The starting design is a nanobody against an archaeal protein translation factor SUI1 homolog, and it sits mainly on the target's helices and nearby loops. All structures and outcomes here are computed predictions, untested by experiment.

Target: MSVEILDSILKGVFKEQQVIKIRVEKRKGHRDVTIITGFDTKDPELRKIVSELKSKLACGGTIKDDHVELQGDHRHKVKEFLIAKGFSESNILVE

Starting design: EVQLVESGGGLVQPGGSLRLSCAASGVTFVTNIMGWFRQAPGKGREFVATHESIAFNGRTNYADSVKGRFTISRDNAGNSVYLQMNSLRAEDTAVYYCLFLLIPPDRPGEPDIYWGQGTQVTVSS

Here is the predicted structure of the unmutated complex.
Amino acid sequence: MSVEILDSILKGVFKEQQVIKIRVEKRKGHRDVTIITGFDTKDPELRKIVSELKSKLACGGTIKDDHVELQGDHRHKVKEFLIAKGFSESNILVE
Amino acid sequence: EVQLVESGGGLVQPGGSLRLSCAASGVTFVTNIMGWFRQAPGKGREFVATHESIAFNGRTNYADSVKGRFTISRDNAGNSVYLQMNSLRAEDTAVYYCLFLLIPPDRPGEPDIYWGQGTQVTVSS
Repeated sequence: MSVEILDSILKGVFKEQQVIKIRVEKRKGHRDVTIITGFDTKDPELRKIVSELKSKLACGGTIKDDHVELQGDHRHKVKEFLIAKGFSESNILVE
Repeated sequence: EVQLVESGGGLVQPGGSLRLSCAASGVTFVTNIMGWFRQAPGKGREFVATHESIAFNGRTNYADSVKGRFTISRDNAGNSVYLQMNSLRAEDTAVYYCLFLLIPPDRPGEPDIYWGQGTQVTVSS
């Protein structure tokens, strides 16, 4: 039965769940930038997620080598967005 | 209401290649795992490969029997999964089933499991 193999796959997922961290960085000119870490920035699925975020928040943003930047302080709105996408709240840290 | 449509099966000679596709519709959460199982005549359903969504770092897993020959990948939107099958052997002959595991955020230990209808792969001289 394939149930045992599926159970093994799910165990791996729970042991290695991704933690997404969201913080704000203050830049020159009193500008806030929301910084999101924890995603693999080389994963092409990230571009779709960031595009939806920018649209929902009506803000600019970009994917950097090891993090995502969004213009403004959107820490809590990003957390709400990720929860709506299925991320567990326990794996989202607002710093 | 996730629905899966597999394609890409067929008849191929040993050493040949095929690419399977599976498109998922009705997907609401990015917290999912897609993959492939296969079933040869008179045998049980056997794990082939999985690809986790970006929510789980896009990790891949393969059965030992296909490592180095098969590659699983996802499209940019994450709703389709592909299986590139190279160096095919007669023992790869099977019906290949797309798997979709939806991991709800409020019930992460209780995934919703969806199977495709299957696509036939036949490796014969």

Numbering is sequential along each chain, with no antibody scheme. In the binder's CDR2, I54 nestles among target F39, D43, E45, L46 and I49, while R59 forms a salt bridge with target E16. CDR1 lies along target K85 to F87, and framework and CDR3 residues cover the target's hydrophobic helix face from I5 to F14. Each variant mutates the best binder so far, called the template, and is compared with it.

## Variant 1: T31V/G58N

Does the T31V/G58N variant lose affinity for the target? Yes, predicted affinity falls sharply. In the template, T31 rests on target G86 and G58 grazes target D43. The variant has no reliable pose, so contacts cannot show which mutation is responsible.

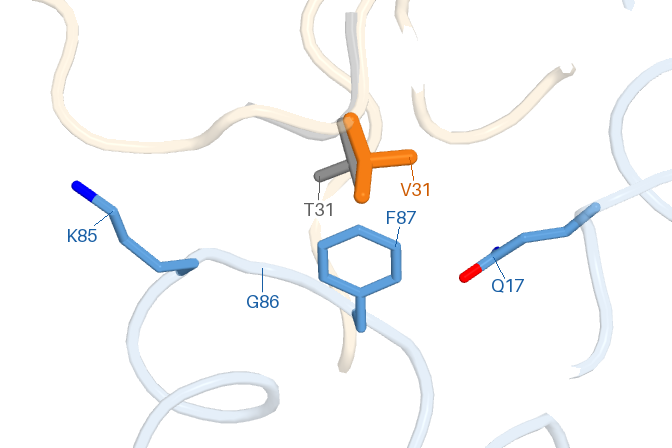
T31V is shown with the old side chain gray, the new one orange, and target Q17, K85, G86 and F87 blue. Only one of the repeated predictions is pictured each time, with dashes for its possible hydrogen bonds; the text goes by what most predictions agree on, which may be fewer bonds.

## Variant 2: P105V/I113E

Does P105V/I113E damage the interface? Yes, predicted binding suffers. V105 keeps proline's contact with target G86, and E113 leans on target L6, which isoleucine only brushed. These contacts do not explain the loss.

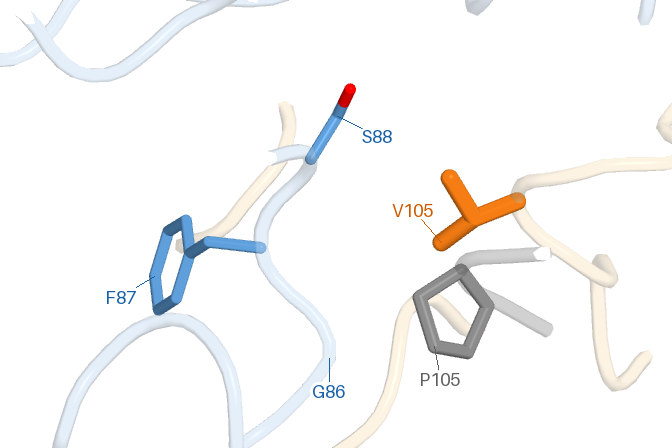
P105V is shown with target G86, F87 and S88.

## Variant 3: I33L

Would I33L be considered an affinity-maturing change? No, it severely erodes predicted affinity. I33 lies against target V13, whereas leucine leaves the binder without a dependable placement. The two are equal in size, so shape probably matters here.

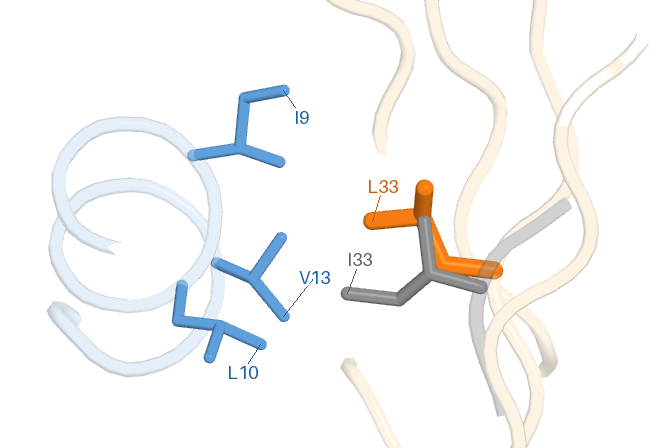
I33L is shown with target I9, L10 and V13.

## Variant 4: F29L/G58S

Does F29L/G58S lose affinity? No, it gains predicted affinity and becomes the template. The smaller L29 keeps target K85 but lets go of G86. Where glycine only grazed target D43, the S58 hydroxyl makes a hydrogen bond, and binder L101 now meets target L6. Serine suits an acidic partner, though either mutation could supply the gain.

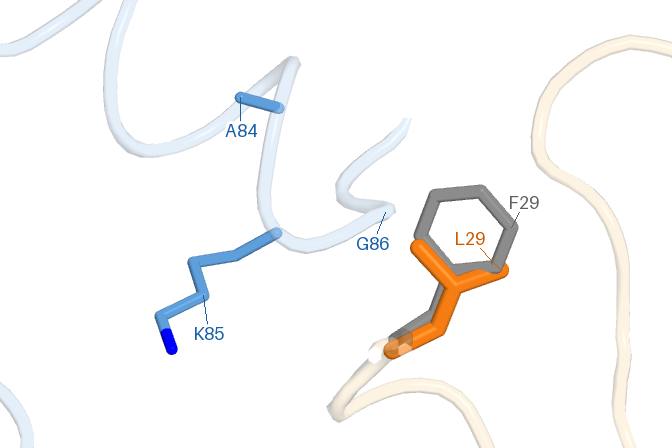
F29L is shown with target A84, K85 and G86.

## Variant 5: P105V

Does P105V alone damage the interface? Yes, binding is expected to suffer. Both side chains contact target G86, but binder L101 replaces I103 against target L10. Proline's rigid ring may help shape CDR3.

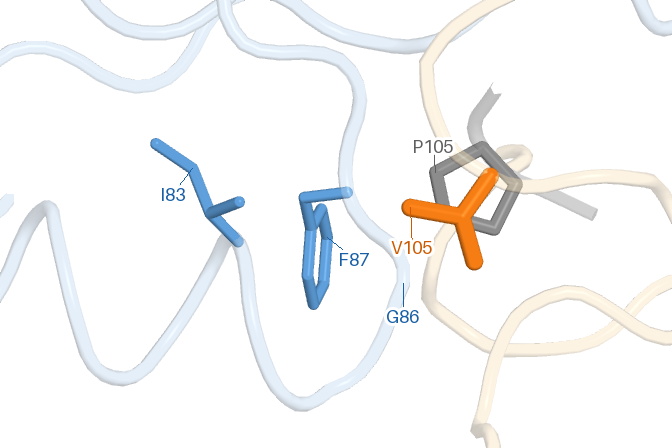
P105V is shown with target I83, G86 and F87.

## Variant 6: F56V/I113Y

Would F56V/I113Y mature affinity? No, modelled affinity drops steeply. The F56 ring spans target V13 and Q17, while valine reaches only V13. Y113 finds no stable partner where isoleucine brushed target L6. The binder also shifts, pulling T31 off target G86 and L101 off target L6.

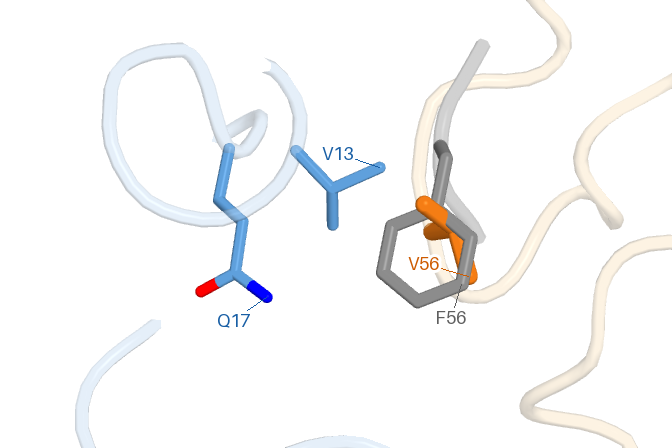
F56V is shown with target V13 and Q17.

## Variant 7: N57G

Does the N57G variant lose affinity? Yes, predicted affinity is lost. In this template N57 only skims target Q18 and D40, and glycine retains just the light touch on Q18. Such faint contacts explain little.

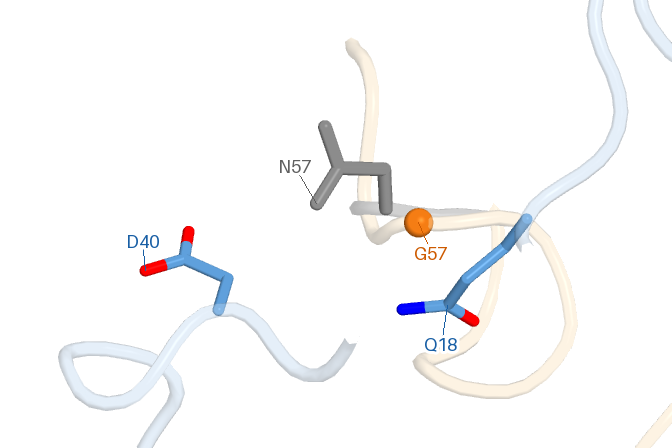
N57G is shown with target Q18 and D40.

## Variant 8: E52S

Does E52S harm the interface? No, it benefits predicted binding and joins the template. E52 pressed against target V13, while serine has no lasting contact, and binder N57 gains a hydrogen bond to the backbone of target E16. Removing a charge from beside a hydrophobic residue plausibly helps.

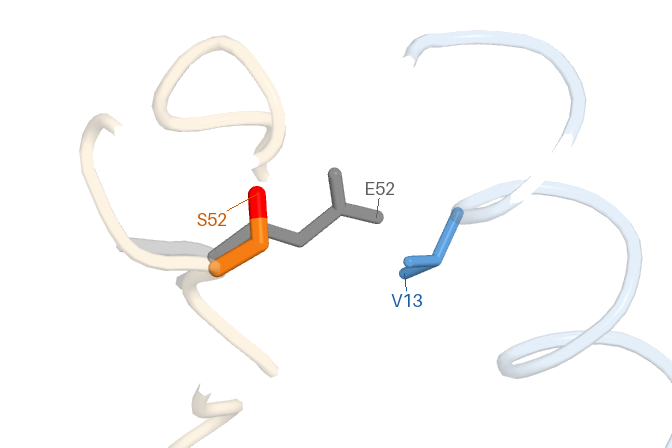
E52S is shown with target V13.

## Variant 9: I54L/G109R

Is I54L/G109R an affinity-maturing change? No, it greatly erodes computed affinity. L54 keeps most of isoleucine's neighbors and adds a backbone hydrogen bond to target Q18, but misses target I49. R109 merely skims target D7, L10 and F14, where glycine had no steady partner. Binder L29 loses target K85, and N57 its bond to target E16. A poorer fit at 54 is plausible, but neither mutation is tested alone.

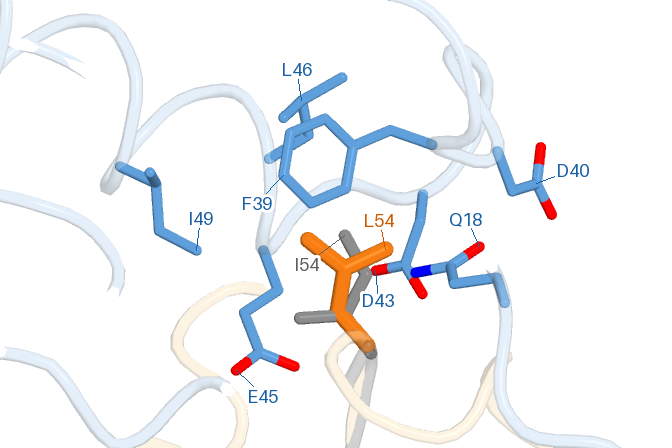
I54L is shown with target Q18, F39, D43, E45, L46 and I49.

## Variant 10: P105V

Does P105V lose affinity with S52 in place? Yes, predicted affinity falls. Valine trades proline's contact with target G86 for S88, and binder F37 reaches target M1. The repeated loss supports a structural role for proline.

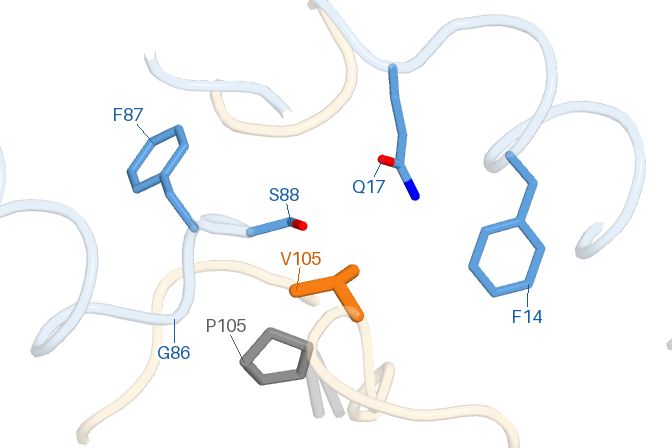
P105V is shown with target F14, Q17, G86, F87 and S88.

## Variant 11: I33V/N57G

Does I33V/N57G damage the interface? No, predicted binding benefits, and both mutations enter the template. V33 keeps target I9 but releases V13. G57 gives up hydrogen bonds to target E16 and Q18, while binder F37 gains target M1. N57G alone fared worse earlier, but the template has since changed, so I33V cannot take sole credit.

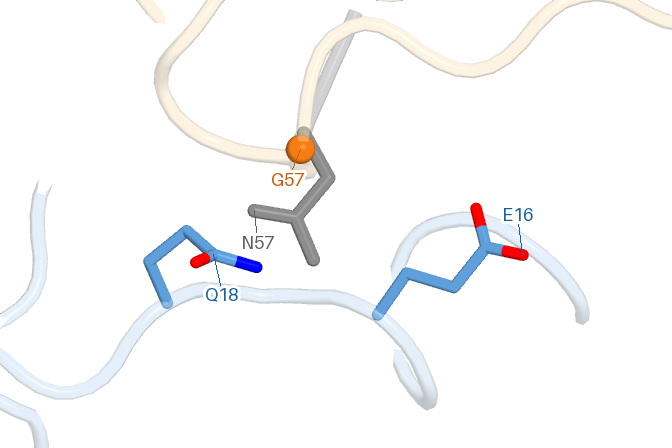
N57G is shown with target E16 and Q18.

## Variant 12: P104Y/I113E

Would P104Y/I113E mature affinity? Yes, predicted affinity rises, and this becomes the template. Neither residue at 104 holds a target contact. Position 113 goes from grazing target L6 to lying against M1. Binder L99 also gains target M1 and P111 gains target L6, while F47 leaves target I5. CDR3 may settle better along the helix, through either mutation.

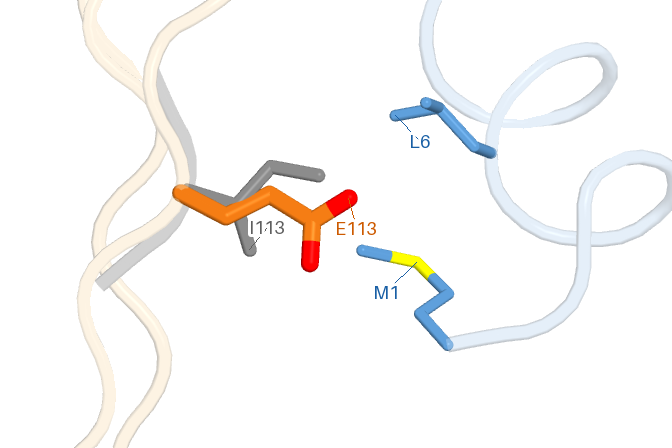
I113E is shown with target M1 and L6.

## Variant 13: T50I

Does the T50I variant lose affinity? No, predicted affinity is roughly preserved, and the template stays. Isoleucine sits against target I9, which threonine only brushed, so added hydrophobic contact need not bring a gain.

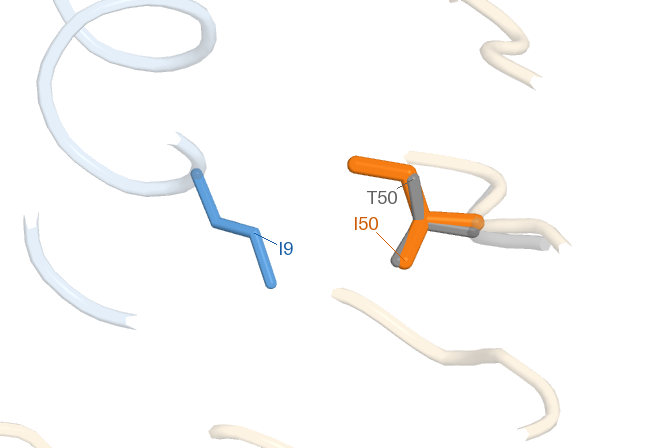
T50I is shown with target I9.

## Variant 14: A55I/L101S

Does A55I/L101S harm the interface? Yes, modelled binding suffers badly. A55 touches target F87 and shares a backbone hydrogen bond with target Q18, while L101 covers target L6. No trustworthy pose emerges for the variant. Crowding at 55 or lost hydrophobic cover at 101 could be responsible.

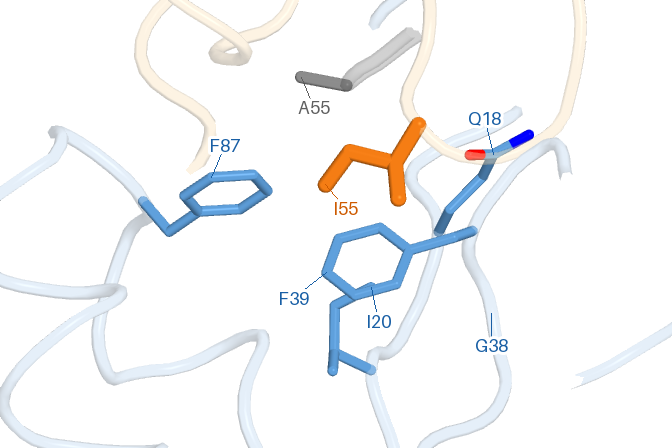
A55I is shown with target Q18, I20, G38, F39 and F87.

## Variant 15: R59K/L101I

Would R59K/L101I count as affinity-maturing? No, it strongly erodes predicted affinity. K59 still touches target E16 but loses the salt bridge, and residue 101 moves from target L6 to L10. Binder F47 and T50 gain target I9, yet L99 and E113 leave target M1, and P111 leaves target L6. Even conservative mutations can rearrange an interface.

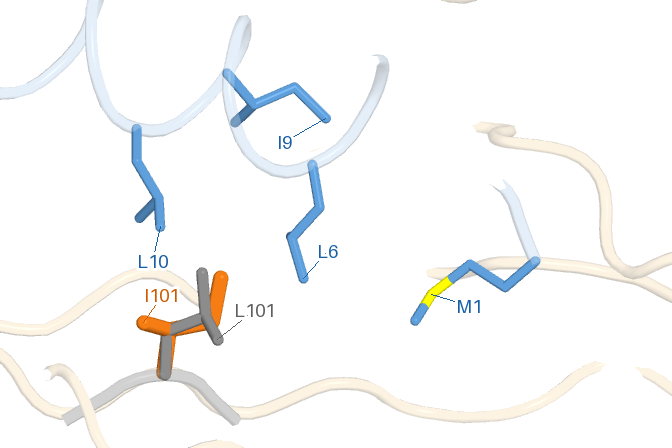
L101I is shown with target M1, L6, I9 and L10.

## Variant 16: S58Y/P111N

Does S58Y/P111N lose affinity? Yes, the predicted loss is large. Y58 lies against target D43 and P44 without serine's hydrogen bond, and polar N111 keeps target L10 but drops L6. Binder D106 gains a hydrogen bond to target S88, but P105 leaves target G86 and S88, and N76 loses its backbone bond with target E45. The cost may be spread across these sites.

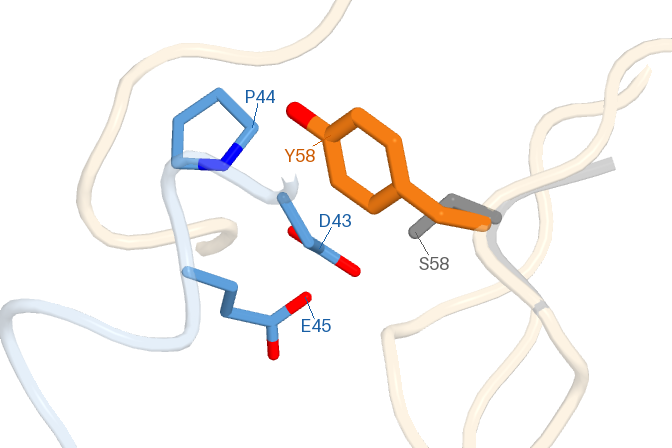
S58Y is shown with target D43, P44 and E45.

## Variant 17: G57D

Does G57D damage the interface? Yes, binding is predicted to suffer greatly. G57 lightly touches target E16 and Q18, and the variant cannot be placed reliably. Since similarly sized asparagine fitted in earlier templates, repulsion from acidic target E16 or D40 is a reasonable guess.

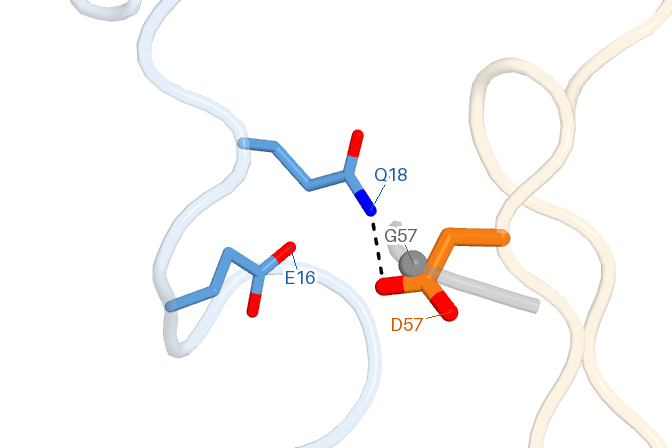
G57D is shown with target E16 and Q18.

## Variant 18: A55S/I103L

Would A55S/I103L mature affinity? No, computed affinity falls steeply. In the template, A55 meets target Q18 and F87, and I103 rests on target L10 and F14. The variant's pose is uncertain. Added polarity at 55 or altered branching at 103 may fit poorly against the hydrophobic neighbors.

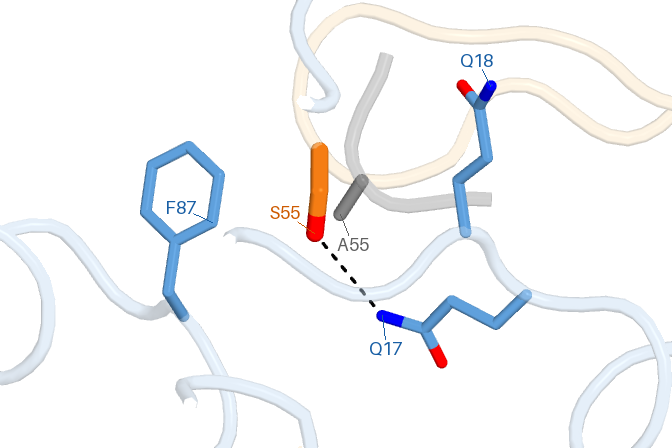
A55S is shown with target Q17, Q18 and F87.

## Variant 19: T31Y/S58Y

Does T31Y/S58Y lose affinity? Yes, predicted affinity is much lower. T31 fits against target G86 and S58 hydrogen-bonds to target D43, but the tyrosines yield no convincing pose. Either ring may be too bulky for its site.

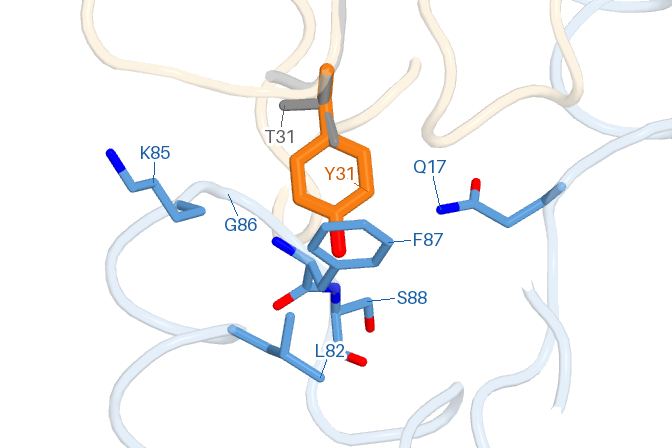
T31Y, laid onto the template's pose, is shown with target Q17, L82 and K85 to S88.

## The best design and what the target favors

Variant 12 is the best overall, with predicted binding far better than the start. It carries F29L/I33V/E52S/N57G/G58S/P104Y/I113E.

Final design: EVQLVESGGGLVQPGGSLRLSCAASGVTLVTNVMGWFRQAPGKGREFVATHSSIAFGSRTNYADSVKGRFTISRDNAGNSVYLQMNSLRAEDTAVYYCLFLLIYPDRPGEPDEYWGQGTQVTVSS

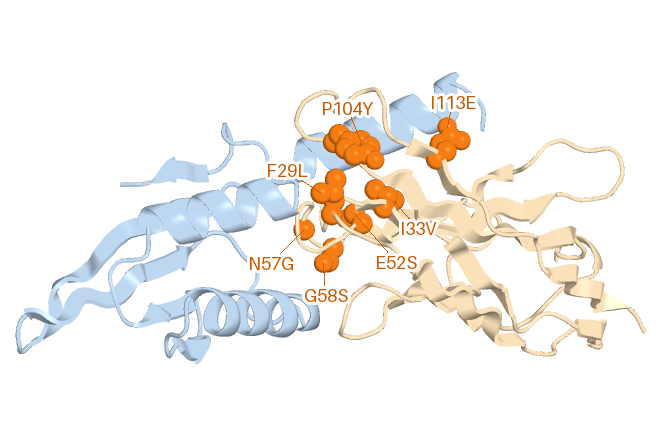
The final complex shows the target in pale blue, the binder in pale orange, and side chains that differ from the start as orange spheres.

The predictions favor hydrophobic cover for target M1, I5, L6, L10 and F14, supplied by binder F37, L99, L101, I103, P108, P111 and W115, with E113 also against target M1. Along target K85 to S88, they favor binder L29, V30 with its backbone hydrogen bond, compact T31 and rigid P105.

In CDR2, the favored pattern is isoleucine at 54 reaching target I49, small alanine at 55, an aromatic ring at 56, serine at 58 bonding to target D43, and arginine at 59 pairing with target E16. Small, uncharged residues suit 52 and 57, although G57 succeeds only alongside V33 and S52.

The clearest mutations to avoid are I33L, G57D and P105V. The predictions also discourage bulk at binder positions 31, 55 and 58, a smaller side chain at 56, polar residues at 55, 101 and 111, and conservative swaps at 54, 59, 101 and 103, though that evidence comes only from paired mutations.